Researcher: The target is a PIN domain-containing protein from Geobacteraceae: MKLWLLDADVIIKLLEIDVFDKLVDMHDLHVASTVVFEVKHYKRDGRKILVDFRAQYIDSGRVTETFATADEMQEVLKRLPPLRRQSIHAGETESLAVLVRQEELTICTFDSAAIKTLPFLDVTERAVSAERLLRTSGLTLSPGYKLDPRLSEEYFKSNIEQGLREFVYSHSG

The starting nanobody, numbered sequentially along its chain: QVQLVESGGGLVQPGRSLRLSCAASGYSISSSLVAWYRQAPGKQRELVASILSSGLAAYADSVKGRFTISRDNGKNTVYLQMNSLKPEDTAVYYCNVALYDYWGQGTQVTVSS

Co-folded model of the target and the binder:
């Protein structure tokens, strides 16, 4: 069983399509402490649904909260080129710091800025698209459903390729 | 314990080809980004090509279209196929596993008439 590290936007999208609780029951899910703060609501059928993520998932022990120190987050930022440093937010930075520290974790994110940092942190092989996470969990959407393009494997691979190109460029003479 | 051994270098004429190998032992490279670097006399070491376990690769502009990086999952080995070699490609070539500071001893490539 893999240890999955999810970011806030992925969690919100999984709540919107009503699969998040199934994943909670199937897997050992982890979130960075900053991410817990960021999951406040989602939309379903045009309605805003409020979420108390801490009470519903963390305090109940259904999802594991993880932390990174300020020093660990700073070490992540130091490994990134200036433009990548400027483009990632606190929640993404904490999640990446936890990922670097804990070798058993696999991150699931669709934030293009975060995905592009992965080669600089040598963690590209421990990242997965939401589409891949659902498929490996045996959860496939009905053939008529349009998955948000940012959750797709194609979107994920495209951003990985761009991140790898940037990594090579920044280390080429 | 962990060893990276480069091979396949040599003296060749411009326009010819060489294939470098990087064999790892004591460590599985199957989940790591692996890269080829080179260092010419008096210059800094520079990245030439990198490859993910998926086979997705990227190249420095100076070698794009001429060099191909590949990996063999069963042999714990990464390759650099170098075609249309130029005198400017003369260098010691090193493989590196980017997860850690593991480097081989290097293999010399000399392109000269």
């Amino acid at each position: 069983m893999k240890l999955w590290l999810l970011d806030a936007d992925v969690i919100i999208k999984l709540l919107e399509i009503d699969v998040f609780d199934k994943l909670v029951d199937m897997h050992d899910l982890h979130v960075a402490s900053t991410v817990v703060f960021e999951v406040k609501h989602y939309k379903r059928d045009g309605r805003k649904i409020l979420v108390d993520f801490r009470a519903q998932y963390i305090d109940s022990g259904r999802v594991t909260e993880t932390f990174a120190t300020a020093d660990e987050m700073q070490e992540v930022l130091k490994r990134l080129p200036p433009l990548r440093r400027q483009s990632i937010h606190a929640g993404e930075t904490e999640s990446l710091a936890v990922l670097v520290r804990q070798e058993e974790l696999t991150i699931c994110t669709f934030d293009s800025a975060a995905i592009k940092t992965l080669p600089f942190l040598d963690v590209t092989e421990r990242a997965v698209s939401a589409e891949r996470l659902l498929r490996t969990s045996g959860l496939t959407l009905s053939p008529g459903y349009k998955l948000d393009p940012r959750l797709s494997e194609e979107y994920f691979k495209s951003n990985i390729e761009q991140g790898l190109r940037e990594f090579v460029y920044s280390h080429s003479g | 314990q962990v060893q990276l051994v480069e091979s396949g270098g040599g003296l060749v004429q411009p326009g010819r080809s060489l294939r470098l190998s990087c064999a790892a032992s004591g460590y599985s490279i199957s989940s790591s980004l692996v890269a080829w670097y080179r260092q010419a006399p008096g210059k800094q070491r520079e990245l030439v090509a990198s490859i993910l376990s998926s086979g997705l690769a990227a190249y420095a502009d100076s070698v794009k279209g001429r060099f191909t990086i590949s990996r063999d999952n069963g042999k714990n080995t990464v390759y650099l196929q170098m075609n249309s070699l130029k005198p400017e490609d003369t260098a010691v070539y090193y493989c590196n596993v980017a997860l850690y500071d593991y480097w081989g001893q290097g293999t010399q490539v000399t392109v000269s008439s």

Modeller: Every structure and outcome here comes from computational prediction of the interface, not from measurement.

Researcher: The first round is Ala58Asp in the binder's CDR2, where alanine packs against target Leu164, Arg165 and Val168. What happens?

Modeller: It scores far below the parent sequence, with no reliable pose. A carboxylate probably suits this snug, largely hydrophobic spot poorly, despite the nearby arginine.

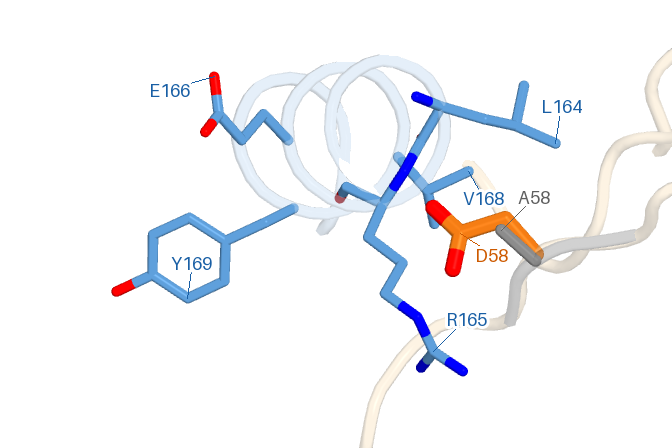
Ala58Asp overlaid on the parent pose near target Leu164, Arg165 and Val168, with the old side chain gray, the new orange and target residues blue. Each close-up shows one of several predicted models, with close polar atoms joined by dashes; the text follows the consensus of the predictions, so the two can differ.

Researcher: And Leu33Tyr in CDR1? The leucine rests on target Phe167.

Modeller: The modelled interaction gets much weaker, and the placement is uncertain. Tyrosine may be too bulky here.

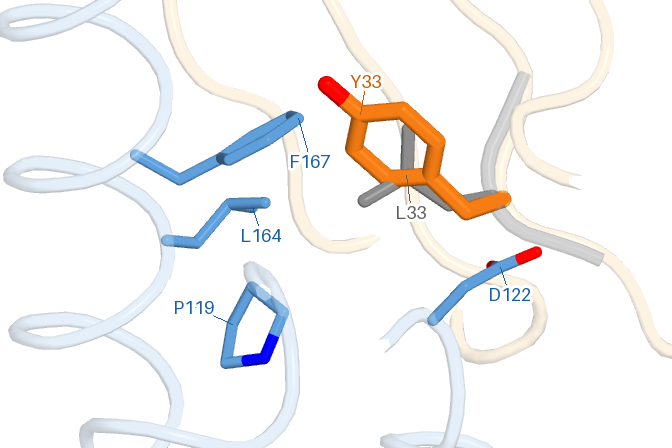
Leu33Tyr overlaid on the parent pose near target Pro119 and Phe167.

Researcher: Ala98 in CDR3 only grazes target Asp122. What about Ala98Pro?

Modeller: It scores level with the parent sequence, which stays. Proline packs against target Phe167, but lost hydrogen bonds from binder Glu46 and Ser53 may offset that.

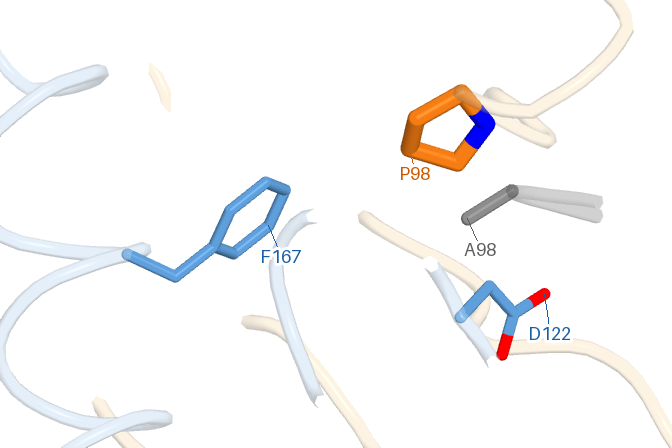
Ala98Pro with target Asp122 and Phe167.

Researcher: What about Tyr59Trp, at a CDR2 position that just brushes target Val168?

Modeller: That is a poorer predicted binder, without a dependable pose. The larger ring may be hard to accommodate.

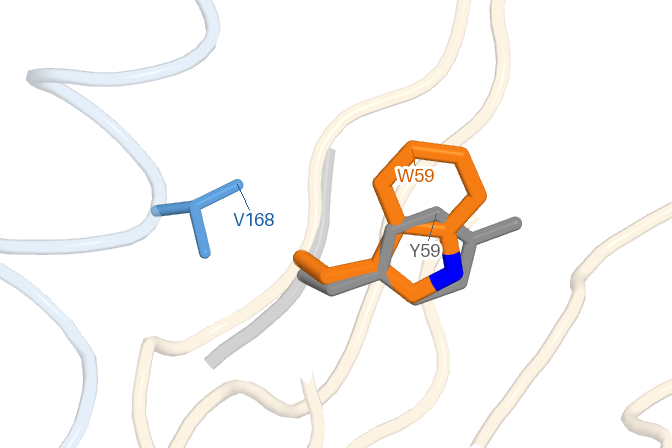
Tyr59Trp with target Val168.

Researcher: Next is Leu56Asn + Leu99Asp. Leu56 in CDR2 lies against target Ile160, Glu161 and Leu164, and Leu99 in CDR3 against Asp122.

Modeller: The pair scores far lower and has no convincing pose. Lost hydrophobic packing or repulsion from target Asp122 could be responsible.

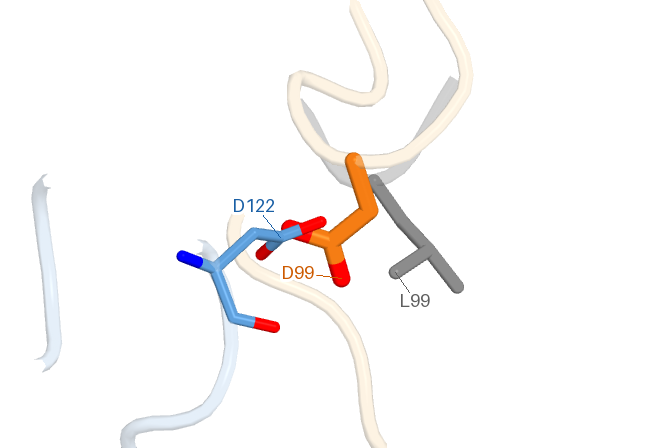
Leu99Asp overlaid on the parent pose near target Asp122.

Researcher: And Leu56Ile, replacing that same leucine on target Ile160, Glu161 and Leu164?

Modeller: It scores higher and becomes the parent sequence. Isoleucine packs against target Lys157 and Glu161. Its branched shape may fit this helix better, though the contacts alone don't explain the gain.

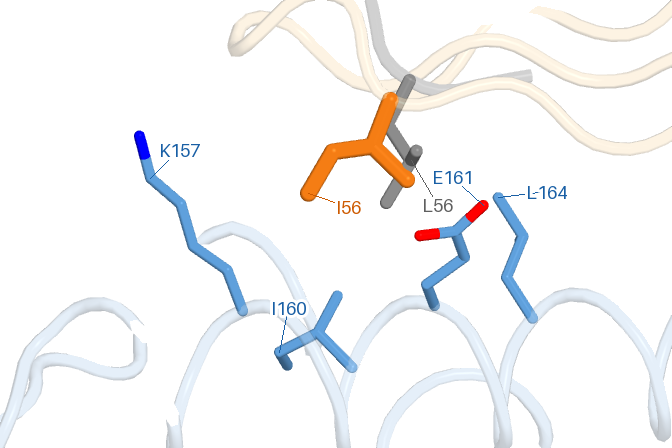
Leu56Ile with target Lys157, Ile160, Glu161 and Leu164.

Researcher: How does Leu52His + Ser53His fare in CDR2? Leu52 contacts target Thr124, Glu125 and Leu164, while Ser53 hydrogen-bonds to Glu125.

Modeller: The modelled interaction weakens sharply, leaving no trustworthy pose. The two rings may disrupt both packing and hydrogen bonding, but their effects can't be separated.

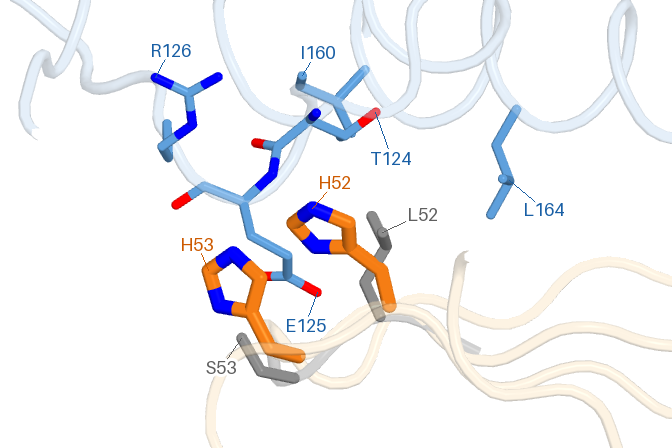
Leu52His + Ser53His overlaid on the parent pose near target Thr124, Glu125 and Leu164.

Researcher: In CDR1, Ser31 and Ser32 hardly reach target Glu125. What does Ser31Thr + Ser32Arg do?

Modeller: It gives a better predicted binder, and both edits carry forward. Thr31 packs on target Glu125, and Arg32 forms a salt bridge with Asp122. Binder Leu33 gains packing on target Pro119 and a backbone hydrogen bond to Asp122, while binder Ser53 loses its backbone bond to Glu125. Positive charge plausibly suits this acidic patch, though neither edit is tested alone.

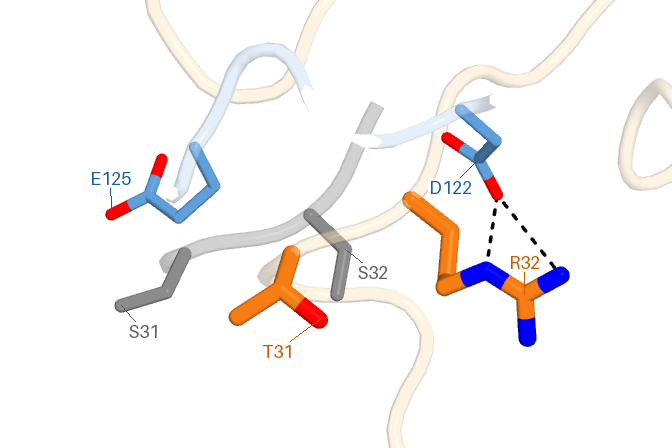
Ser31Thr + Ser32Arg with target Asp122 and Glu125.

Researcher: Then Ser50Arg + Ala98Arg? Ser50 in CDR2 skims target Leu164, Phe167 and Val168, and Ala98 skims Asp122 and Phe167.

Modeller: This scores far below the parent sequence and finds no clear pose. Long, charged side chains may crowd the hydrophobic surface around target Phe167.

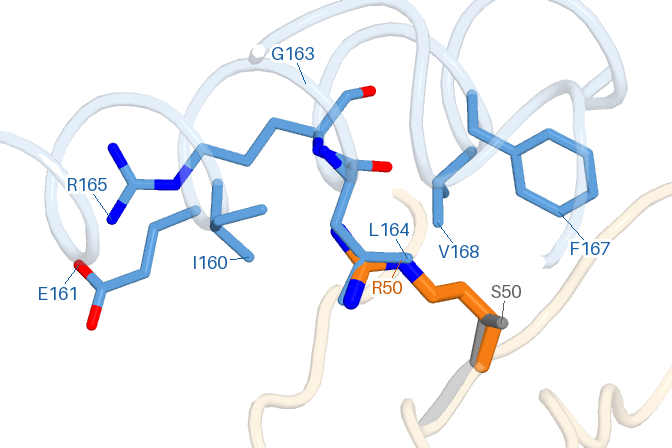
Ser50Arg overlaid on the parent pose near target Leu164, Phe167 and Val168.

Researcher: What about Tyr59Ser, at the tyrosine that brushes target Val168?

Modeller: The modelled interaction gets stronger, making this the parent sequence. Serine's contact with Val168 is just as faint, so contacts offer no explanation. Together with the tryptophan result, it suggests that less bulk helps.

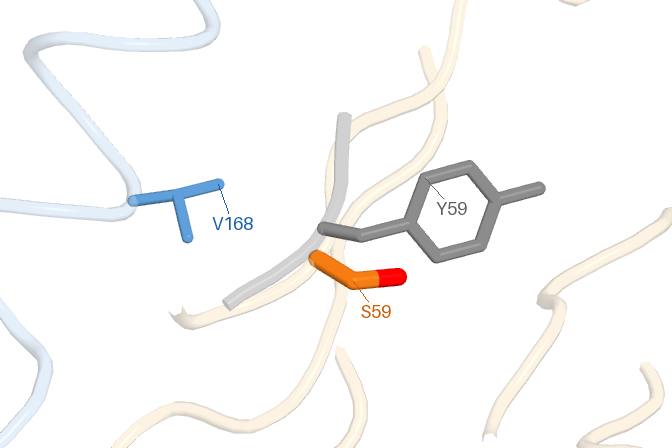
Tyr59Ser with target Val168.

Researcher: And Leu52Glu? The leucine now sits against target Thr124 and Leu164.

Modeller: It is a much poorer predicted binder, with an unresolved pose. Glutamate likely sacrifices hydrophobic packing and brings negative charge near target Glu125.

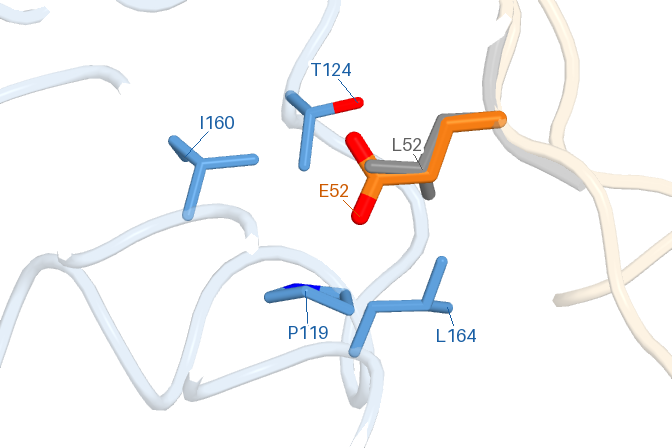
Leu52Glu overlaid on the parent pose near target Thr124 and Leu164.

Researcher: How about Ala58Asn, where alanine still meets target Leu164, Arg165 and Val168?

Modeller: It scores far lower, with no reliable placement. Since neutral asparagine fares like aspartate, size or polarity seems a likelier problem than charge alone.

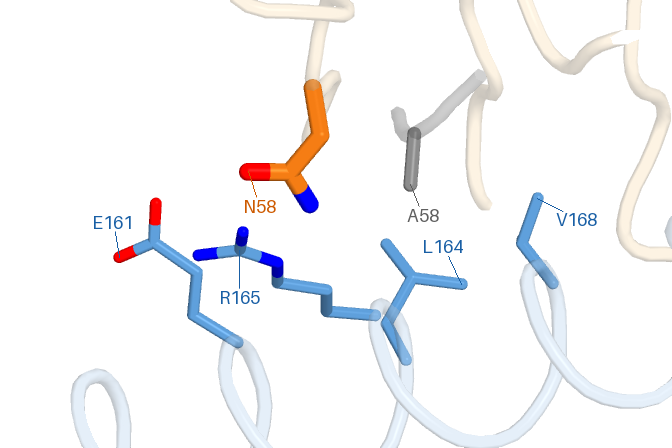
Ala58Asn with target Leu164, Arg165 and Val168.

Researcher: Next is Arg32Glu + Ile56Trp. Arg32 pairs with target Asp122, and Ile56 leans on Glu161.

Modeller: The modelled interaction becomes far weaker, and the pose is in doubt. Glutamate could repel Asp122 and tryptophan could crowd the helix; either might account for it.

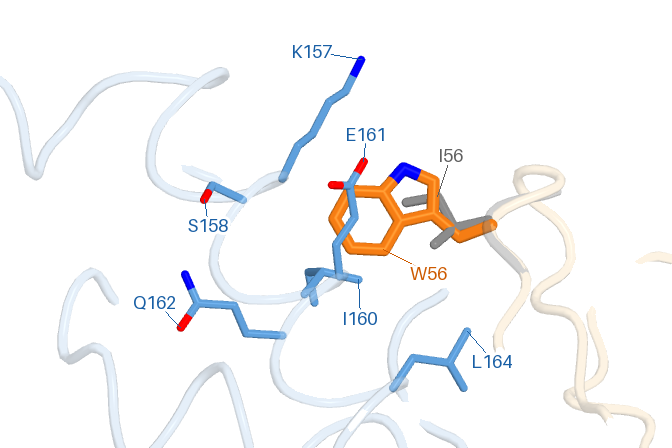
Ile56Trp overlaid on the parent pose near target Lys157, Ile160 and Glu161.

Researcher: Tyr100 in CDR3 hydrogen-bonds to target His171. What happens with Tyr100Leu?

Modeller: It scores far below the parent sequence. Leucine makes no lasting target contact. CDR2 gains contacts with target Glu125 and Lys157, but CDR1 loses contacts with Pro119, Asp122 and Glu125. The tyrosine may therefore help hold the whole binder in position.

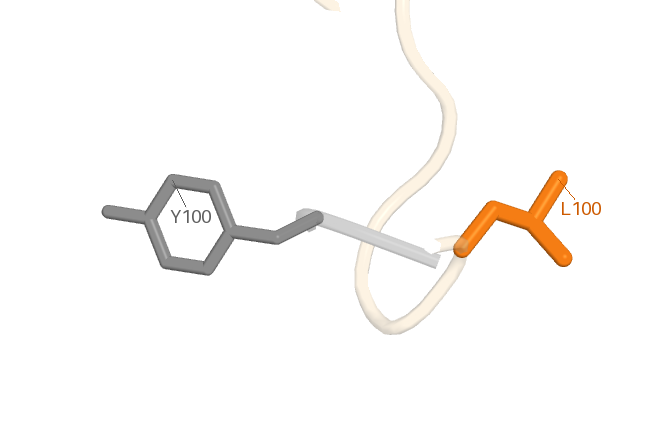
Tyr100Leu with the earlier binder overlaid on the new pose and no target residue close enough to draw.

Researcher: And Leu52Glu + Ala57Ser in CDR2? Leu52 packs on target Thr124 and Leu164, which Ala57 only grazes.

Modeller: It is a poorer predicted binder than the parent sequence, though less so than Leu52Glu alone. Glu52 hydrogen-bonds to target Thr124 and packs on Ile160, and binder Ser53 gains packing on Glu125, apparently without making up for the leucine. Ser57 still only grazes Leu164, so why it softens the loss is unclear.

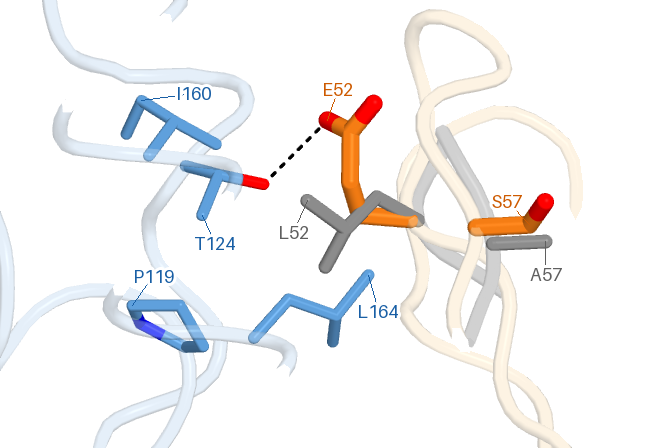
Leu52Glu + Ala57Ser with target Thr124, Ile160 and Leu164.

Researcher: Ser50 now packs against target Phe167. What does Ser50Gly do?

Modeller: The modelled interaction is essentially unchanged, so serine stays. Glycine only skims target Leu164 and Val168. Binder Leu33 gains contact with Leu164 while binder Ala58 loses Val168, changes that may balance out.

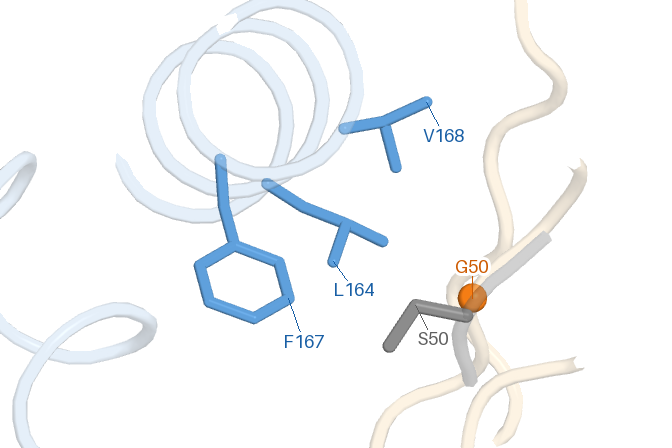
Ser50Gly with target Leu164, Phe167 and Val168.

Researcher: Which design comes out best overall?

Modeller: The one carrying Ser31Thr + Ser32Arg + Leu56Ile + Tyr59Ser. It scores far above the start and has a confidently predicted interface.

Its sequence is: QVQLVESGGGLVQPGRSLRLSCAASGYSISTRLVAWYRQAPGKQRELVASILSSGIAASADSVKGRFTISRDNGKNTVYLQMNSLKPEDTAVYYCNVALYDYWGQGTQVTVSS

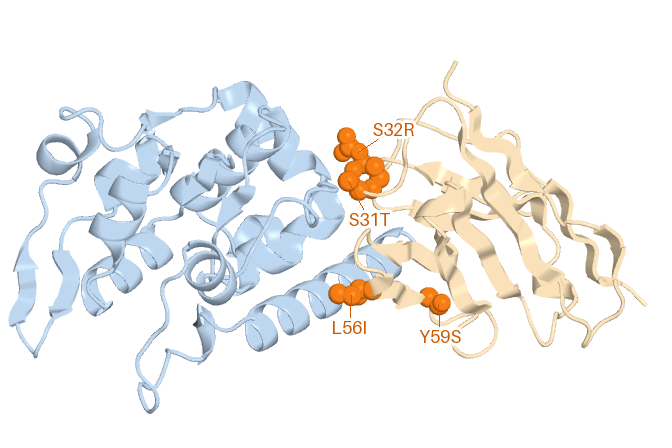
The final complex, with the target pale blue, the binder pale orange and side chains that differ from the start as orange spheres.

Researcher: So what does this target want from a binder?

Modeller: The predictions favor compact, nonpolar side chains against the target helix bearing Glu161, Leu164, Phe167 and Val168. Binder Leu33, Leu47, Leu52, Ile56, Ala58 and Leu99 supply that packing, with small residues preferred at binder positions 50 and 59.

Polar contacts flank this core. Binder Arg32 pairs with target Asp122, while binder Thr31 and Ser53 meet target Glu125. At the target's C-terminal end, His171 hydrogen-bonds to binder Tyr100 and the backbone of Leu47, and Gly173 to binder Glu46.

The predictions disfavor large aromatics at binder positions 33 and 59, glutamate at 52, larger polar residues at 58, and leucine in place of Tyr100. On the weaker evidence of paired edits, they also argue against acidic residues facing target Asp122 and arginines crowded around Phe167.